The binder covers a patch of loops, short helices and strands on a DUF5666 domain-containing protein from Chenggangzhangella methanolivorans. This surface mixes proline and aromatic rings with polar and charged side chains. All structures here are models, and every effect on binding is a prediction drawn from them rather than a measurement.

Target sequence: MRSSLKLAAFSAVIATPALAHHGWSAYDSSKAFVIEGPVVESSYSNPHGSVFLQHGGQRWEAVLAPPSRMSARGLKEEDIAVGKTVKVEGYPSNRTKNEMRVERITAGGKTVELR

Starting antibody Fv: VH: QVQLQQSGPGLVKPSGTLSLTCAVSGASSSKFALWSWVRQSPGRGLEWIGGIYSEEETEYSPSLKSRVTMSVDQPKNQFSLHLTSVTAADTAVYYCARTEELKYYWGQGTLVTVSS VL: DIQLTQSPSSLSVSVGDRVTITCRASQAISHLLAWYQQKPGKAPKLLLYAANKLQSGVPSRFSGSGSGTDFTLTISSLQPEDFATYYCQHEGYGYFFGGGTKVEIK

A model of the two together, with the target as the first chain:
């Protein structure tokens, strides 16, 4: 499910190898938005973490950073556990419905930059 | 099935550059992936060298950061390690690895000896 | 830097034994710890991640516990294929490895 939905997003970012910020160019930076609410499902593993949230009556995946970046910047696994309230700011996927990539997350009383 | 095939010279002169390439075959095209290099020696055990989440999102071991670079060649589906100014302490078996969502793939290992 | 101290450094055991290996981190690392198995001449193989989550295809006789600084790998009933060296690894910044625990036939 997730792997098939992400295939086209990576294809969309192949325009310039010298600007190869692959994961971010697959998301529409002109349409920044925020989801705030309780975590429905989460993961804290390589290659990246995720939280799932309800937004507009739909289940959204909010793609986070690798655990190494998240832990170095103070975002711990327990901060994104199911039932915790988080606020994510980021950009919607150009290809995958109800998916965003998170630039910053507020959780555990702190705001963590993930880019 | 995903396979990682390593290539590169097994002998490097002191003060030279260690260069290895890892070719990935059978991989899915739809991946956020972490590409990593790890080395192993009798004196140091297993040591993570660095990883690439994307061309912008490279992370290197603090102890090796000044001497290491890594790159991905997307068209060739390859990623490479370059370690400069090598000494005998850099003699080790070098492994490449690719981490996808809960799937872990390792290369076969390459012994690199640093000797005159 | 995170230091991971494994104990014991080696074990002499028999098939069917319960095996316990510990890994202590020099600082709290939450659940960010992996366990690997390595046989001679082979690359490490992931057994567990996030301290206690079993990798796909790994037998259920392997389990992990711990959080913070103290972590344990347990093999509930050792099988002949389990004679190997086991490593813990921090999954966060630096990706540091423990020194290894060699599990040998008695």

Numbering is sequential along each chain. Binder residues are marked HC (heavy chain) or LC (light chain), and all others belong to the target. Each trial is compared with the parent, the best design up to that point.

## Trial 1: HC E100Y

HC E100Y is predicted to bind far worse than the starting design. HC Glu100, in CDR-H3, only grazes target Pro47, and the tyrosine variant has no reliable pose. So slight a contact does not explain so large a loss.

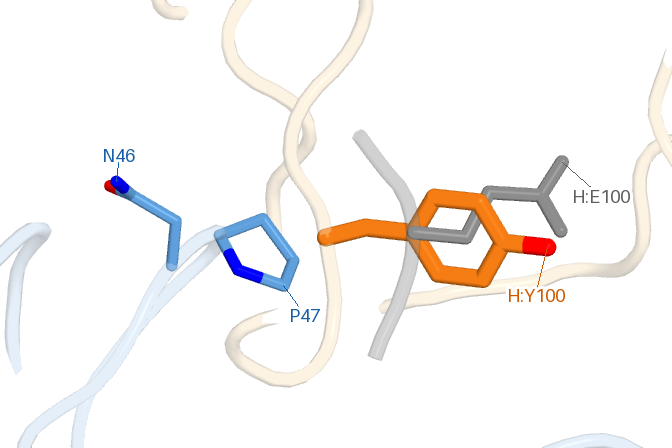
HC E100Y on the parent's pose near target Asn46 and Pro47, with the old side chain gray, the new one orange and target residues blue. Throughout, dashed lines are the polar contacts of just the one model drawn; only those that persist from model to model count as bonds in the text.

## Trial 2: LC L32F

With LC L32F, predicted binding is sharply reduced. LC Leu32, in CDR-L1, rests against target Tyr44, whereas the phenylalanine variant cannot be placed with confidence. Both side chains are hydrophobic, so the larger, rigid ring may be the wrong shape.

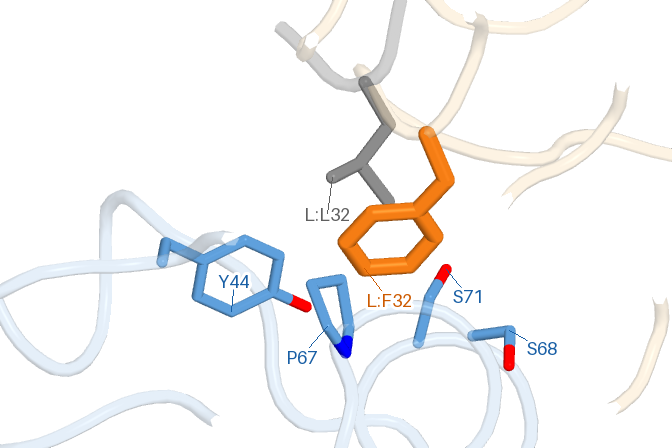
LC L32F with target Tyr44, Pro67, Ser68 and Ser71.

## Trial 3: HC Y53I

HC Y53I is expected to hurt greatly. HC Tyr53, in CDR-H2, lies against target Pro47, His48 and Pro66, and with isoleucine the docking becomes uncertain. Aromatic faces stack well on proline rings, an arrangement that a short, branched chain probably cannot reproduce.

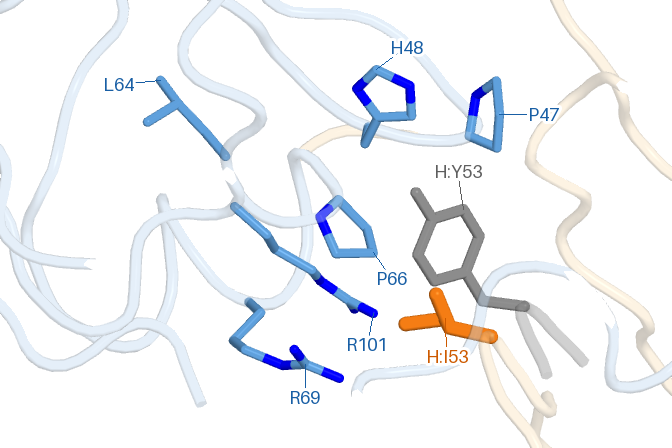
HC Y53I with target Pro47, His48 and Pro66 among nearby residues.

## Trial 4: HC L34A

HC L34A is less likely to bind, by the model. HC Leu34, in CDR-H1, contacts target Pro47, and no dependable pose emerges with alanine. Trimming the side chain to a methyl group may leave a gap beside the proline.

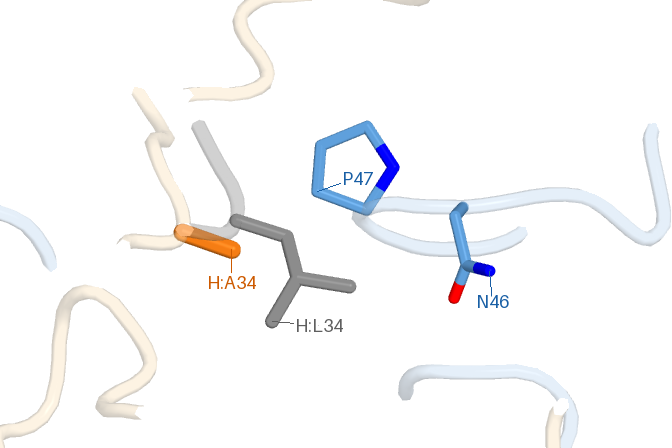
HC L34A with target Asn46 and Pro47.

## Trial 5: HC K31P

HC K31P leaves predicted binding essentially unchanged. HC Lys31, in CDR-H1, has no consistent partner, and proline only brushes target His21, His22, Gly23 and Arg95. The pose moves and HC Glu55 meets target His22, without a net benefit. The starting design remains the parent.

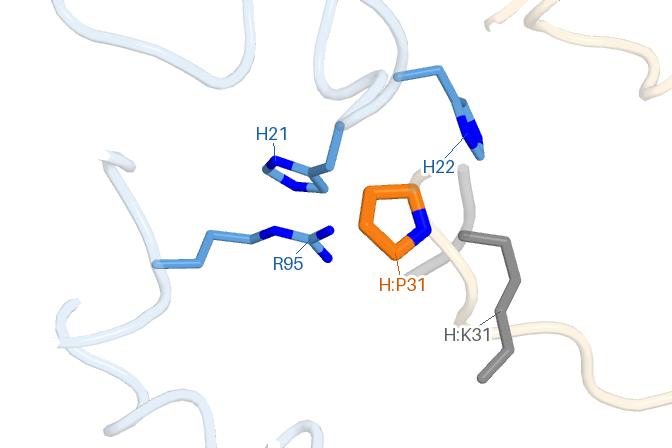
HC K31P with target His21, His22 and Arg95, the parent laid onto the new pose.

## Trial 6: HC S30T and Y53T

Together, HC S30T and Y53T are far inferior by the computed score. HC Ser30, in CDR-H1, has no lasting target contact, while HC Tyr53 covers target Pro47, His48 and Pro66. The variant's placement is unresolved. Loss of the ring is a plausible cause, although the two mutations are not separated.

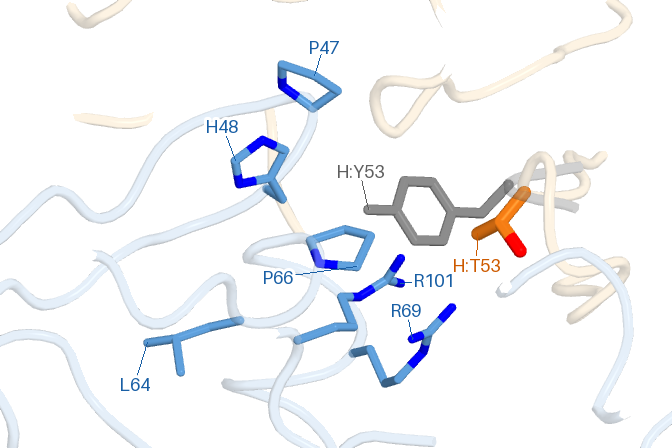
HC Y53T with target Pro47, His48 and Pro66 among nearby residues.

## Trial 7: HC S29K and S30M

The pair HC S29K and S30M is predicted to bind worse. Neither CDR-H1 serine holds the target steadily, yet with these longer side chains the model finds no convincing pose. The contacts offer no explanation, and neither mutation can be singled out.

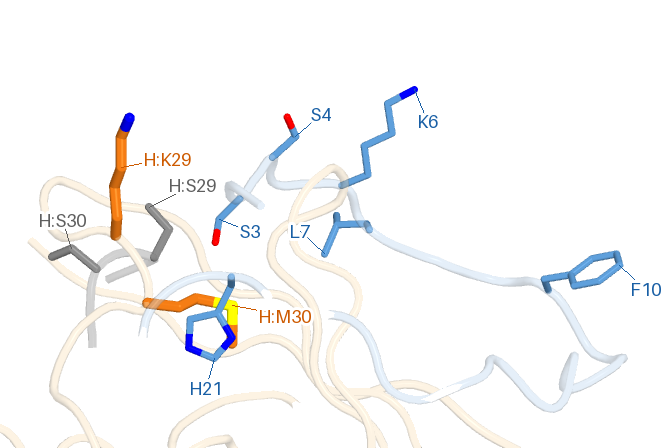
HC S29K and S30M with target residues including Lys6, Leu7, Phe10 and His21.

## Trial 8: HC Y53K

Predicted binding is reduced by HC Y53K. The tyrosine's packing on target Pro47, His48 and Pro66 gives way to an uncertain pose. Lysine lacks a flat face and would bring positive charge toward target Arg69 and Arg101, either of which could be unfavorable.

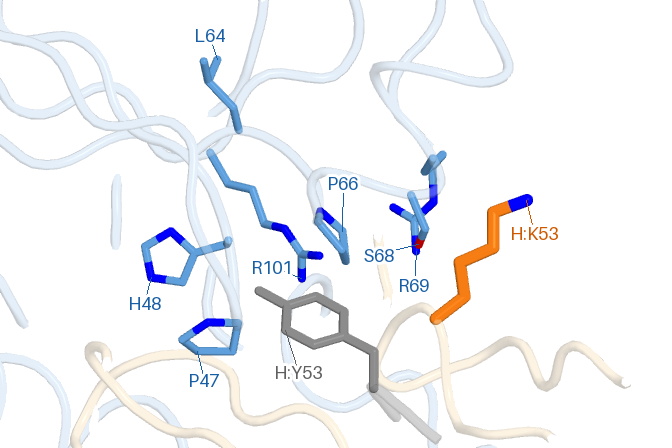
HC Y53K on the parent's pose, with target residues including Pro47, His48, Pro66, Arg69 and Arg101.

## Trial 9: HC A33V

HC A33V is predicted to bind better. Valine, like alanine, makes only marginal contact with target Pro47, but the pose shifts. HC Phe32 now packs against target Arg101, and HC Glu56 contacts and hydrogen-bonds to target Trp24, while HC Glu57 loses its salt bridge to Arg101. The benefit appears indirect, perhaps because the added bulk reseats CDR-H1. This variant becomes the parent.

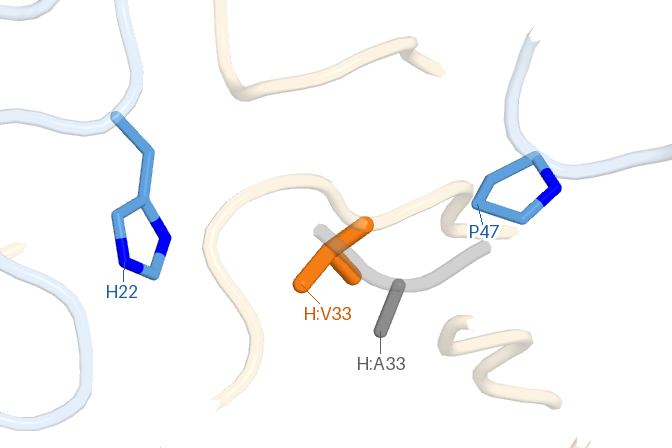
HC A33V with target His22 and Pro47.

## Trial 10: HC Y53M

HC Y53M is inferior by the computed score. Methionine keeps the tyrosine's contacts with target His48 and Pro66 but misses Pro47. In the altered pose, LC Tyr93 reaches target Ala72, but HC Glu101 loses its packing on Pro47, and HC Glu56 loses its hydrogen bond to Trp24 and salt bridge to Arg101. A flexible hydrophobic chain seems only a partial substitute for the ring.

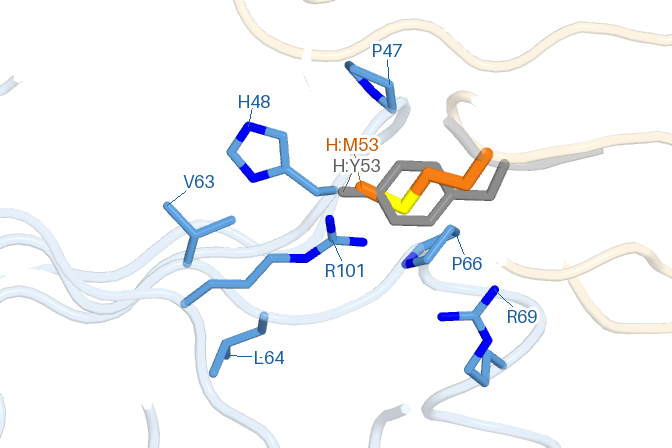
HC Y53M with target Pro47, His48 and Pro66 among nearby residues.

## Trial 11: HC L34E

By the model, HC L34E is much less likely to bind. In this parent, HC Leu34 sits in light contact with target Asn46 and Pro47, and the glutamate variant has no trustworthy pose. A partly buried carboxylate is likely to be costly here. With the alanine result, this suggests a need for nonpolar bulk.

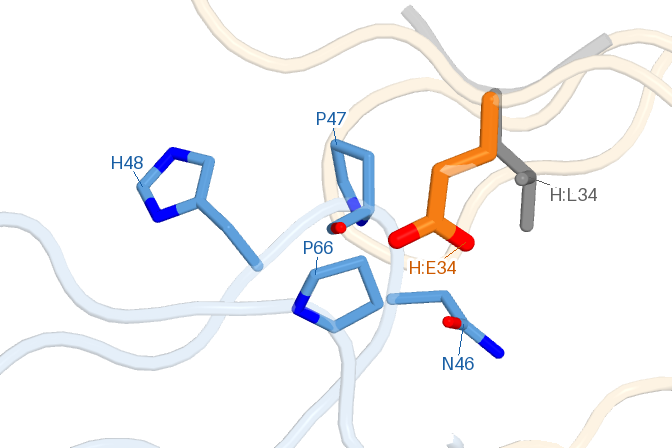
HC L34E on the parent's pose, with target Asn46, Pro47, His48 and Pro66.

## Trial 12: LC H31R

LC H31R is expected to help. LC His31, in CDR-L1, scarcely reaches target Glu77, whereas the longer, positively charged arginine forms a salt bridge with it, the likely source of the gain. Elsewhere, HC Lys31 gains a hydrogen bond to target Thr96, and HC Glu56 lets go of Trp24. The mutation joins HC A33V in the parent.

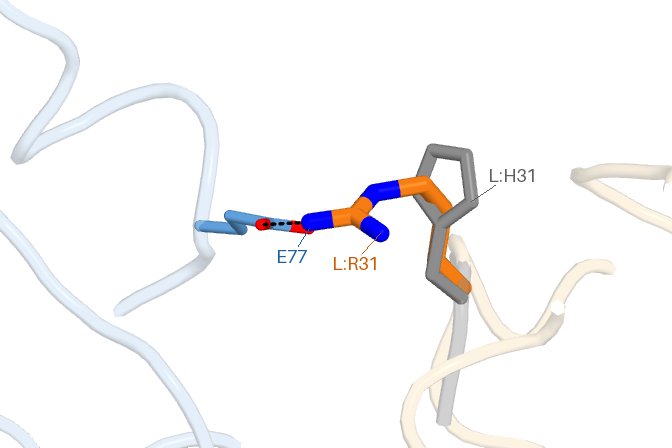
LC H31R with target Glu77.

## Trial 13: HC E101N

The HC E101N variant is predicted to bind worse. HC Glu101, in CDR-H3, packs against target Pro47 and His48 and hydrogen-bonds to the histidine. Asparagine retains only a faint contact with Pro47, suggesting that glutamate's reach, its charge or both are needed to engage His48.

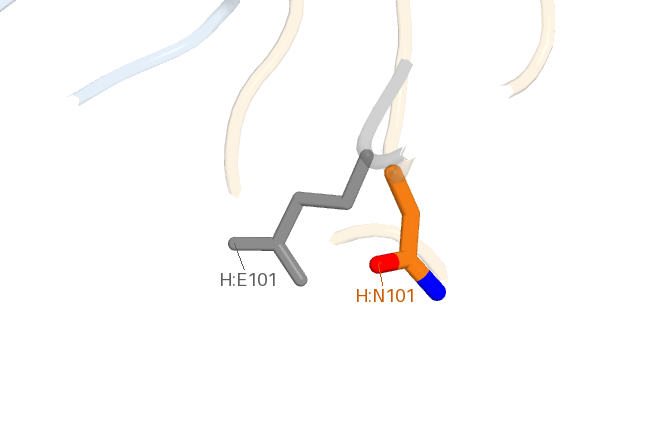
HC E101N, the parent laid onto the new pose, with no target residue close enough to draw.

## Trial 14: HC E56G and E59L

With HC E56G and E59L, predicted binding is greatly improved. Both lie in CDR-H2. Glycine gives up the salt bridge from HC Glu56 to target Arg101, and leucine packs against target Ser68 where HC Glu59 made a hydrogen bond.

The binder repositions, so that HC Phe32 meets target Pro47, and HC Tyr53 trades its His48 contact for packing and a hydrogen bond with Asn46. LC Ser30 loses a hydrogen bond to target Glu77, and LC Leu32 leaves Pro67. Glycine's flexibility may let the loop settle, but this trial alone cannot divide the credit. Both mutations are carried forward.

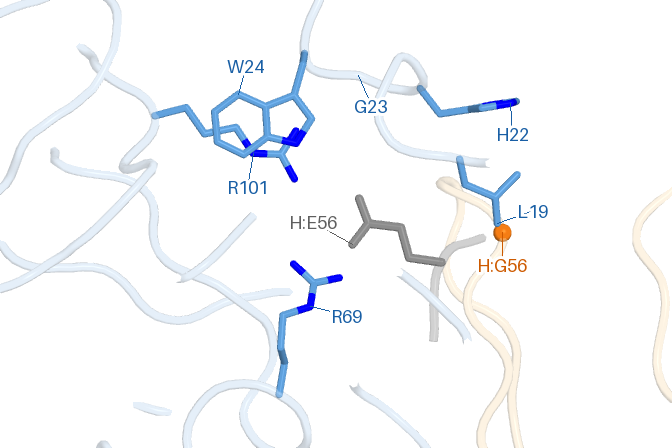
HC E56G with target residues including Trp24, Arg69 and Arg101.

## Trial 15: HC Y60E

HC Y60E is expected to hurt substantially. Neither residue at this CDR-H2 position makes a stable target contact, yet the pose changes. LC Ser30 and LC Leu32 lose their packing on target Glu77, and the serine's hydrogen bond moves from Glu78 to Glu77. A backbone hydrogen bond between LC Glu91 and target Asn46 appears, as does packing of LC Tyr93 on Ser68. The tyrosine may support the binder's own structure, though the contacts do not establish this.

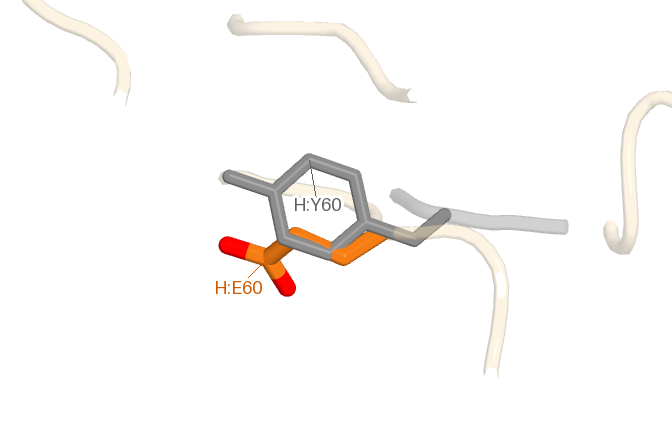
HC Y60E, with no target residue close enough to draw.

## Trial 16: HC E55N

Predicted binding is strongly reduced with HC E55N. HC Glu55, in CDR-H2, forms a salt bridge with target Arg101, while neutral asparagine merely skims Arg69. As the binder shifts, HC Tyr53 loses its packing on target Asn46, LC Leu32 leaves Glu77, and LC Ser30 loses its bond to Glu78. Both LC Ser30 and LC Arg31 gain hydrogen bonds to Glu77, the latter involving backbone. The lost charge pair probably helps anchor the parent's pose.

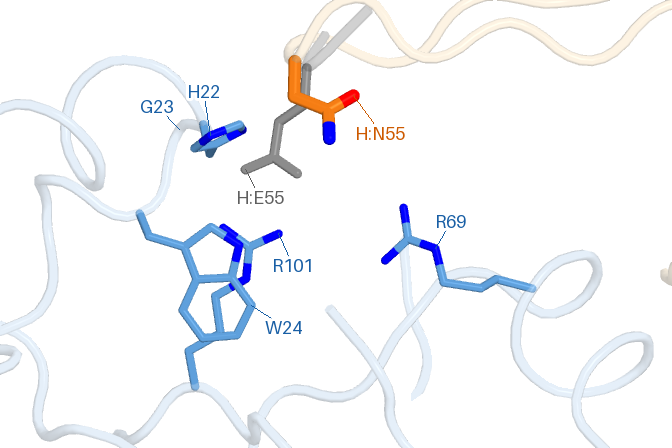
HC E55N with target residues including Arg69 and Arg101.

## Trial 17: HC G56E

HC G56E, a return to the original residue, is predicted to bind far worse. Where glycine has no steady contact, glutamate regains its salt bridge to target Arg101, but HC Glu55 loses its own. HC Tyr53 also loses its packing and hydrogen bond with target Asn46, while LC Leu32 returns to Pro67. Because HC Leu59 is retained, this trial isolates glycine as important in this background. The neighboring glutamates may compete for one arginine, with the HC Glu55 pairing allowing the better fit.

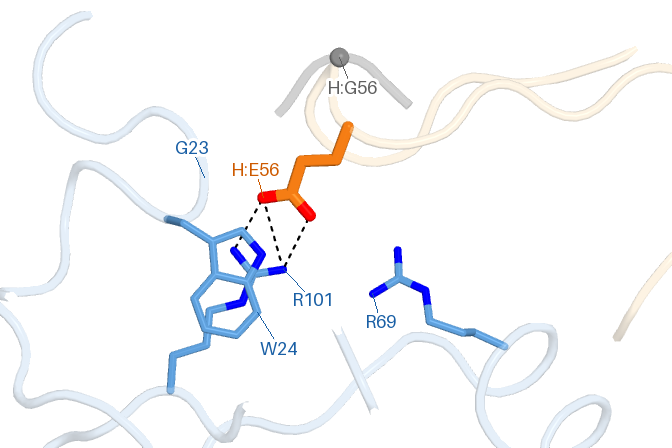
HC G56E with target Gly23, Trp24, Arg69 and Arg101, the parent laid onto the new pose.

## The resulting design

The best design comes from trial 14 and carries HC A33V, E56G and E59L with LC H31R. It is predicted to bind far better than the starting design, and its interface is modeled with confidence.

Final sequence: VH: QVQLQQSGPGLVKPSGTLSLTCAVSGASSSKFVLWSWVRQSPGRGLEWIGGIYSEGETLYSPSLKSRVTMSVDQPKNQFSLHLTSVTAADTAVYYCARTEELKYYWGQGTLVTVSS VL: DIQLTQSPSSLSVSVGDRVTITCRASQAISRLLAWYQQKPGKAPKLLLYAANKLQSGVPSRFSGSGSGTDFTLTISSLQPEDFATYYCQHEGYGYFFGGGTKVEIK

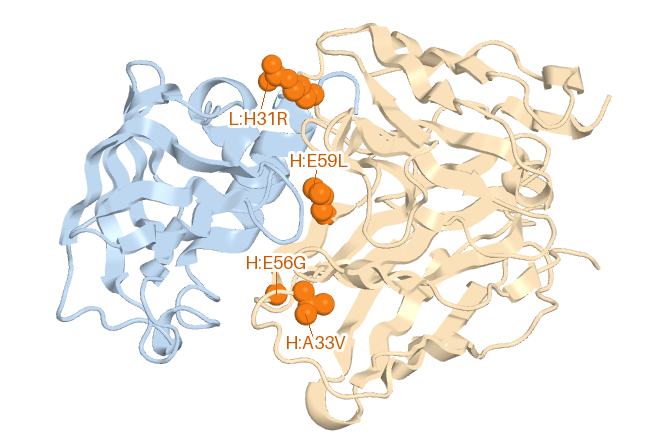
The whole final complex, with the target pale blue, the binder pale orange and the side chains that differ from the start as orange spheres.

## What the target wants

The predictions favor aromatic and nonpolar cover around the target's Asn46–Pro47–His48 loop. HC Tyr53 spans Asn46, Pro47 and Pro66, and every replacement tried lowers predicted binding. HC Phe32 covers Pro47, His48, Val63 and Arg101, HC Leu34 lies against Asn46, and HC Glu101 hydrogen-bonds to His48. Valine is preferred to alanine at HC position 33, apparently indirectly.

Around this center, the models favor complementary charges: HC Glu55 with target Arg101, LC Arg31 with Glu77 and, untested by mutation, HC Glu57 with Arg69. HC position 56 does better as glycine than as another glutamate. LC Leu32 suits target Tyr44 and Glu77, while HC Leu59 packs on Ser68 without an isolated benefit.

The predictions argue against removing the HC Tyr53 ring, shrinking or charging HC Leu34, replacing LC Leu32 with phenylalanine, or exchanging HC Glu55 or HC Glu101 for asparagine. They also favor keeping HC Tyr60 and HC Glu100, which show that a residue with little target contact is not necessarily free to change.